The target is a four helix bundle sensory module for signal transduction from Bacillaceae.

Target sequence: MKQNRKRKWIIIAILLLLANTYFYPYSNLSLNKSYSYNADNVMVRGYVKELRDFKKVYKNDLKENVFSEDITSRVDYLLLMSEQEWLVKEEASKMKPSYLYSLYEDMKILKESLMELESEKNFSQETESYLTYAIIRCKSIQKQILYILNSKNDSRYDLQTLYHNLQVGFMGFFGIFTSYYEAAKREKLN

Starting minibinder sequence: MEEEKKELLEILDLLDTYMSPKEREELKEKGLEKYFGMTYEEQRKAQKEILKKIIKLEKEEKK

Predicted complex (target, then binder):
């Protein structure tokens, strides 16, 4: 029958569109442009533990007035970026380009804030080097975000690798910044 | 000294890179398999050690 054949082709077209949405989430044909990212939960647990440990140290340093507001405001913003839900969550996270655009702008602000700190403060060479490498990592993270935003032809398997690298990039950035923080604290207290 | 610093910076970047099975085989052929399957704690320890080495080289350059 003509009606059964037309209905069959409509169903096939819908299935192909759903398949494309699943396998190429950011393509122009994708219905929702959303990728479900799953992190390595063992790695996430390690990162969350390090975050918790640093926050205990930082909370005590705030009570002791170790640093002025110019440093503590930047640490607070870094912690906000380091505690993004998709970085610390053991369940899948829905990742959309709109979130990445927002994240790119937040990282630009953080980067510029750290560059301003570097130019305004007279840190020792060692402490300044840690801060410089943290700024370089911010630039690298911005580039990674832009690469994902331009990934219209990447499969879901490609996106898994790209988001994993971005997550590890953020984790590495946190590590470099805490090295800066510890160096700055040693310098301040001596 | 500049070449040593460049090698250290490359390893620093490697620590933050996801490795596919193909990439792991390539690194194994180069004898770099010790960077496979690192835990988070191992990665951060290696990162700190490499950063200290880079900063030490930078101090020696300015001497």
């Amino acid at each position: 029958m003509k009606q059964n054949r037309k209905r069959k082709w409509i169903i096939i077209a819908i299935l192909l569109l759903l398949a494309n949405t699943y396998f190429y989430p950011y393509s122009n044909l994708s219905l929702n442009k959303s990728y479900s990212y799953n992190a390595d939960n063992v790695m996430v647990r390690g990162y969350v533990k390090e975050l918790r440990d640093f926050k205990k140290v930082y909370k005590n340093d705030l009570k002791e007035n170790v640093f002025s507001e110019d440093i503590t405001s930047r640490v607070d913003y870094l912690l906000l970026m380091s505690e993004q839900e998709w970085l610390v969550k053991e369940e899948a996270s829905k990742m959309k380009p709109s979130y990445l655009y927002s994240l790119y702008e937040d990282m630009k602000i953080l980067k510029e804030s750290l560059m301003e700190l570097e130019s305004e403060k007279n840190f020792s060479q060692e402490t300044e080097s840690y801060l410089t490498y943290a700024i370089i990592r911010c630039k690298s993270i911005q580039k990674q975000i832009l690469y994902i935003l331009n990934s219209k032809n990447d499969s879901r398997y490609d996106l898994q690798t790209l988001y994993h690298n971005l997550q590890v990039g953020f984790m590495g950035f946190f590590g470099i910044f805490t090295s800066y923080y510890e160096a700055a604290k040693r310098e301040k207290l001596n | 000294m500049e070449e040593e610093k460049k090698e250290l910076l490359e390893i620093l970047d490697l620590l933050d890179t996801y490795m596919s099975p193909k990439e792991r085989e390539e690194l194994k052929e180069k004898g770099l398999e010790k960077y496979f399957g690192m835990t988070y704690e191992e990665q951060r320890k290696a990162q700190k050690e490499i950063l200290k080495k880079i900063i030490k080289l930078e101090k020696e350059e300015k001497k």

All structures here are models, and the effects on binding are computed estimates that have not been tested in the laboratory.

The first round introduced L12F in helix 1 of the binder, where the leucine only grazed the target's R137. The mutation was predicted to destabilize the complex severely, and the starting sequence remained the working design. The variant had no reliable binding pose. A rigid aromatic ring may have been too bulky here, although so light an original contact does little to explain so large a loss.

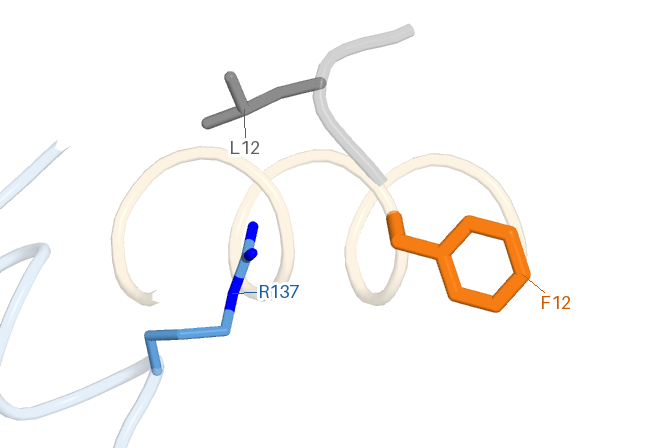
L12F laid onto the earlier design's pose near R137, with the old side chain in gray, the new one in orange and target residues in blue. In every panel, a dashed line is a polar contact in that particular model; some don't hold up in repeat predictions, and the text doesn't count them.

Next came Q47I in binder helix 3, replacing a glutamine that hydrogen bonded to the backbone of target G172. This was computed to be highly unfavorable and was dropped. The model could not place the variant with confidence. Glycine leaves its backbone relatively accessible to a polar partner, and isoleucine has no side-chain group that could take over such a bond.

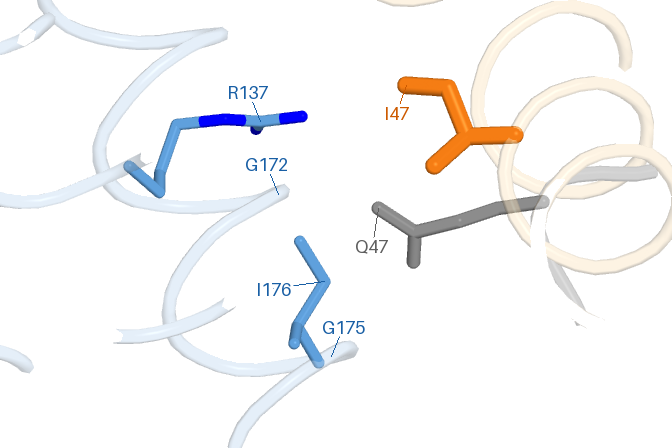
Q47I with target residues R137, G172, G175 and I176.

Farther along helix 3, E58T replaced a glutamate that formed hydrogen bonds with the target's S129 and Y133. A large destabilization was predicted, so the working design kept E58. No dependable pose emerged. Threonine is polar but short and uncharged, and it probably could not bridge the target's hydroxyl groups as a carboxylate on a longer arm did.

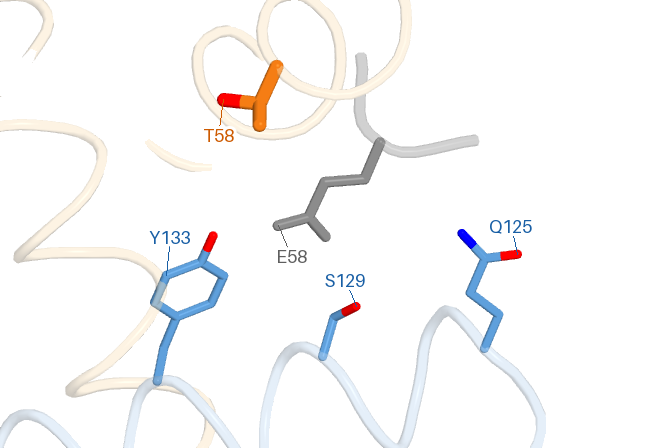
E58T laid onto the earlier design's pose beside target Q125, S129 and Y133.

The following round tested L51F, at a helix 3 leucine that nestled against target Y130, Y133 and I176. The computed effect was unfavorable, and the leucine stayed. How the variant would sit on the target was uncertain. Phenylalanine preserves hydrophobic character, so the likely difficulty was fitting a larger, flat ring into a patch that suited leucine's shape.

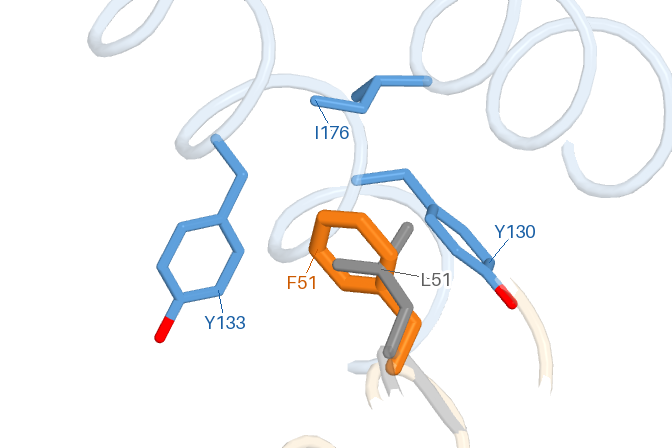
L51F among target residues Y130, Y133 and I176.

Y18I+K59M changed two parts of the binder at once. Y18, in a loop, lay against target T161 and H164 and made a backbone hydrogen bond to N165, while K59 in helix 3 just brushed Q125. Together the mutations were predicted to stabilize the complex, and the variant became the working design.

I18 kept the tyrosine's contacts, and M59 packed against target Q125 and E126. Elsewhere, binder L12 gained a backbone hydrogen bond to R137, T17 met N165, and R44 came against E50. Binder D16 lost its salt bridge to R137, and K62 drew back from Q125. Methionine's flexible, nonpolar chain may have extended the packing at the end of the helix, but neither mutation was tested alone, so the gain belongs to the pair.

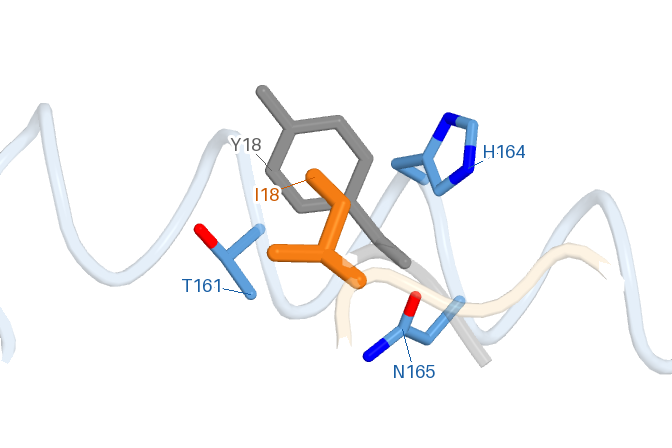
Y18I with target residues T161, H164 and N165.

Q47D returned to the helix 3 glutamine, which in the working design both touched target G172 and hydrogen bonded to its backbone. The change was computed to be strongly unfavorable and was set aside. It left the binder without a convincing pose. Aspartate is shorter than glutamine and cannot donate a hydrogen bond in its usual charged state. Taken with Q47I, this suggested that the site needed the reach and bonding ability of the glutamine amide, which neither a hydrophobe nor a short acid supplied.

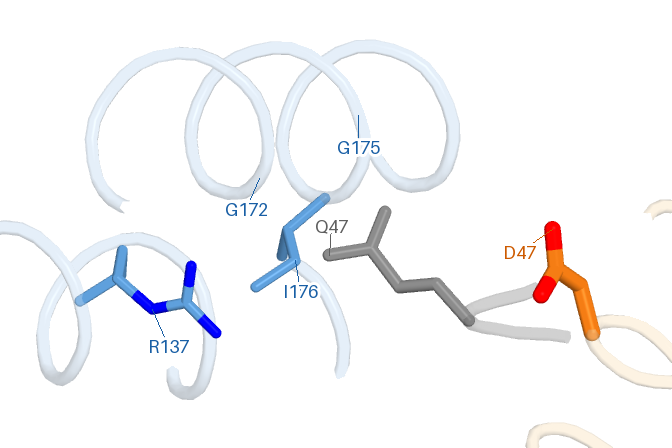
Q47D laid onto the earlier design's pose near target R137, G172, G175 and I176.

One turn earlier in helix 3, R44Y replaced an arginine that rested against the target's E50. The prediction was a sharp destabilization of the complex, and R44 was retained. No trustworthy arrangement was found for the variant. A flexible, positive side chain is a natural neighbor for glutamate, and tyrosine presumably lost that attraction while adding a ring that was harder to accommodate.

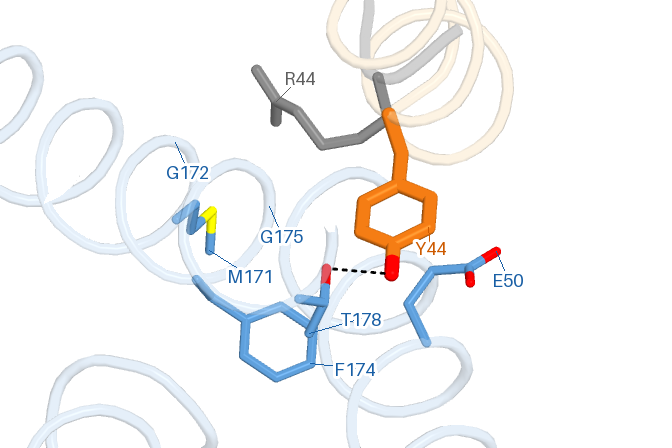
R44Y with target residues E50, M171, G172, F174, G175 and T178.

K52F+K62R altered two helix 3 lysines at the fringe of the interface, with K52 lightly touching target Y130 and K62 lightly touching Q125. The combination was computed to be unfavorable, and neither mutation was carried forward. F52 only skimmed E126 and Y130, and R62 remained marginal at Q125. Binder D16 recovered its salt bridge with R137, while L12 lost its backbone bond to that residue. The larger side chains apparently added little useful packing, but the loss could not be assigned to either one.

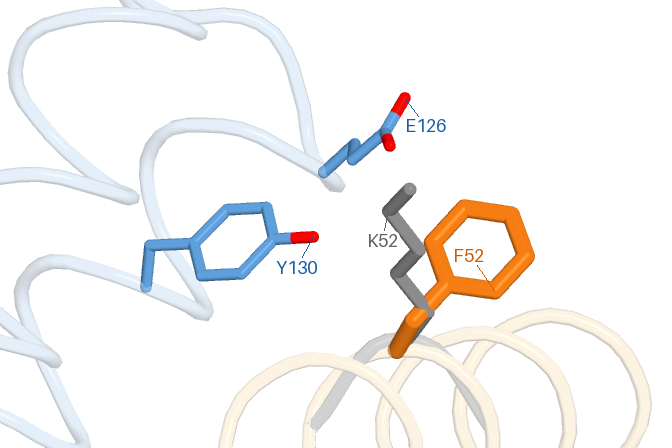
K52F beside target residues E126 and Y130.

The next mutation was I55M, at a helix 3 isoleucine that fitted against target E126, S129 and Y130. It was predicted to be highly destabilizing, leaving the working design as it was. The variant's placement on the target was unresolved. Both residues are hydrophobic, but methionine is longer, unbranched and more mobile, so isoleucine's compact shape probably mattered at this site.

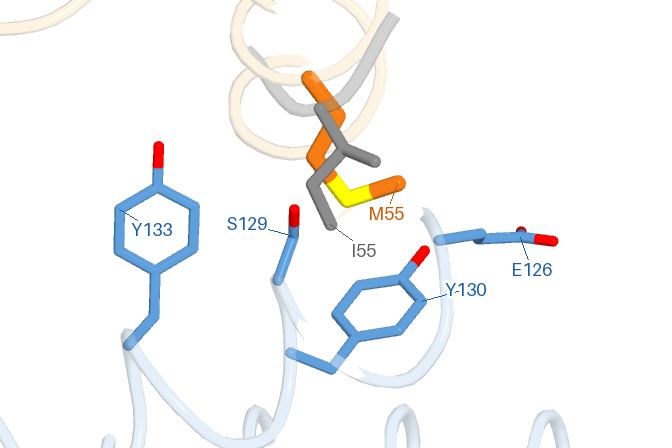
I55M with target residues E126, S129, Y130 and Y133.

L51V revisited the helix 3 leucine that lay against target Y130, Y133 and I176. The computed effect was very unfavorable, and the mutation was discarded. Again there was no reliable pose. Valine is shorter and less suited to a helix, and it may have left the hydrophobic patch underfilled. With a larger and a smaller replacement both disfavored, position 51 seemed to need a close match in size and shape.

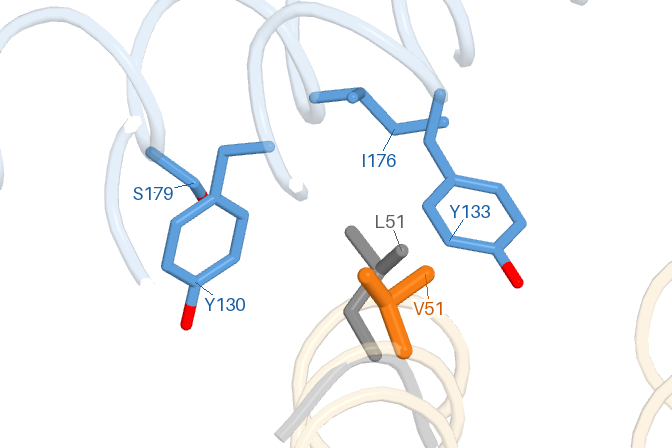
L51V among target residues Y130, Y133, I176 and S179.

In the binder's loop, D16G removed a side chain from a residue that contacted target V168 and made a backbone hydrogen bond to H164. This was predicted to stabilize the complex, and G16 entered the working design.

The glycine kept the bond to H164 and gave up the packing with V168. Binder R44 now lay against G175 and hydrogen bonded to its backbone and to T178, while Q47 lost its packing with G172 and L51 its packing with I176. Glycine allows backbone angles that other residues disfavor, so it may have let the loop relax and the binder settle differently. Removing a charge from beside the nonpolar V168 could also have helped.

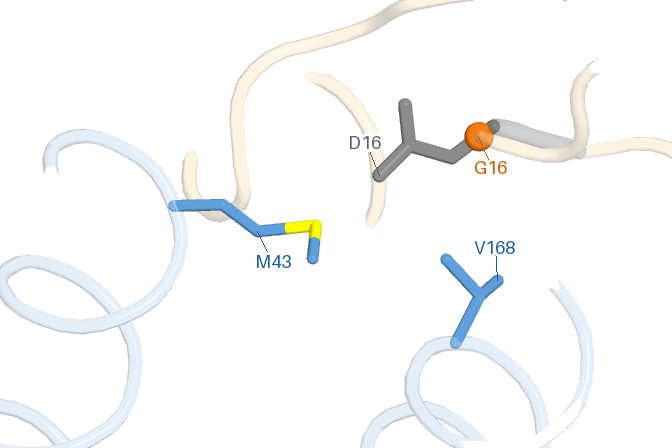
D16G with target residues M43 and V168.

E58F was then tried in helix 3. The glutamate was hydrogen bonded to target S129 and Y133, packed against Y133, and linked through its backbone to Q125. The substitution was computed to be strongly unfavorable and was not kept. F58 made only glancing contact with Q125 and Y133, the position's hydrogen bonds disappeared, and binder M59 lost its packing against Q125. A neighboring tyrosine can look like an invitation to add an aromatic ring, but here its hydroxyl seemed to call for a polar partner.

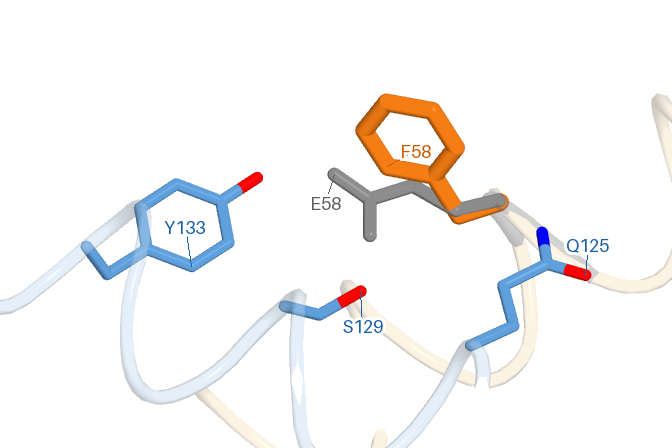
E58F beside target residues Q125, S129 and Y133.

E60L changed a helix 3 glutamate that had no persistent contact with the target. The computed effect was favorable, and the mutation joined the working design. L60 made no lasting target contact either, so the interface did not explain the gain. Leucine might have supported the binder's own helix or altered its charge balance helpfully, but both ideas are speculative.

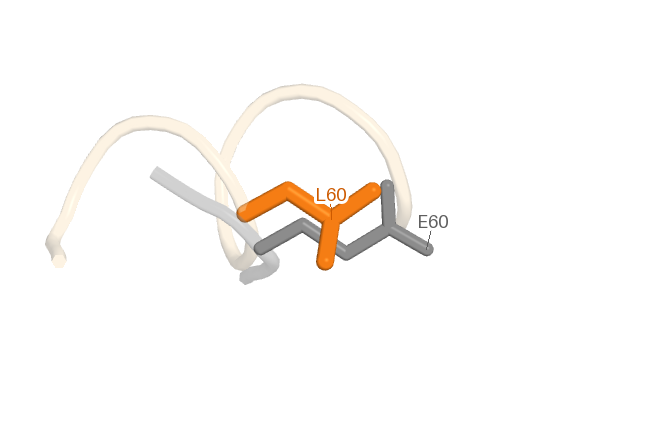
E60L, with no target residue close enough to be drawn.

E58K reversed the charge of the helix 3 glutamate, which still hydrogen bonded to target S129 and Y133 and leaned on the Y133 ring. A major destabilization was predicted, and E58 stayed in place. The lysine variant could not be positioned with confidence. Lysine has ample length, but its amino group donates hydrogen bonds where a carboxylate accepts them. The threonine, phenylalanine and lysine results all fitted a need for an acceptor that could reach both target hydroxyls.

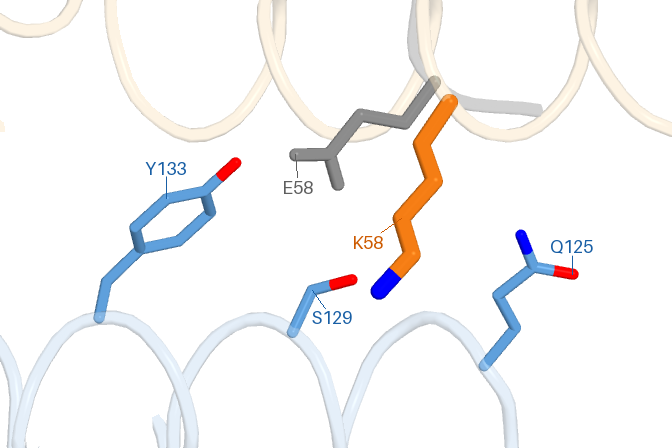
E58K with target residues Q125, S129 and Y133.

Y40F removed the hydroxyl from a helix 3 tyrosine that lay across target G46, Y47, E50 and M171 and hydrogen bonded to E50. The mutation was computed to be roughly neutral, and the working design kept Y40.

F40 lost the contact with E50 but retained G46, Y47 and M171 and added M43. Binder D13 gained a salt bridge to R137, T17 met V168, and R44 bonded to the backbone of M171. Meanwhile, L12 lost its backbone bond to R137, and R44 lost its packing with G175 and its bond to T178. The ring probably supplied most of this position's value, with the other gains and losses about canceling.

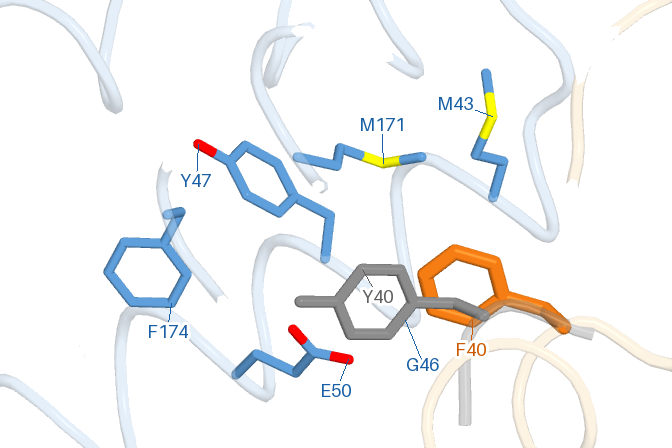
Y40F with target residues M43, G46, Y47, E50, M171 and F174.

The best design overall carried D16G+Y18I+K59M+E60L. It had a confidently modeled interface and was predicted to form a far more stable complex than the starting minibinder.

Final sequence: MEEEKKELLEILDLLGTIMSPKEREELKEKGLEKYFGMTYEEQRKAQKEILKKIIKLEMLEKK

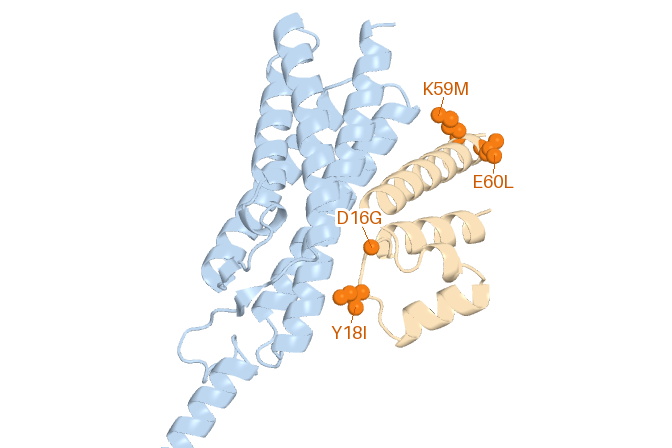
The whole final complex, with the target in pale blue, the binder in pale orange and side chains that differ from the start as orange spheres.

For this target, the predictions favor an interface carried mainly by binder helix 3. Around the target's Y130 and Y133, they favor closely fitted aliphatic side chains, leucine at binder position 51 and isoleucine at 55, flanked by the untested L9 and I54. They also favor specific polar partners: glutamine at 47 for the G172 backbone, glutamate at 58 for S129 and Y133, and arginine at 44 for E50, G175 and T178. At position 40, either tyrosine or phenylalanine can cover the surface around target G46, Y47 and M171.

In the loop, the predictions favor glycine at 16, with the binder's backbone bonding to target H164 and N165. I18 and M59 are supported only as a pair, and L60 helps for reasons the contacts do not reveal. The changes to avoid are aromatic rings at 12 and 44, altered size or branching at 51 and 55, the K52F+K62R combination, and replacements that remove the hydrogen bonding of Q47 or E58.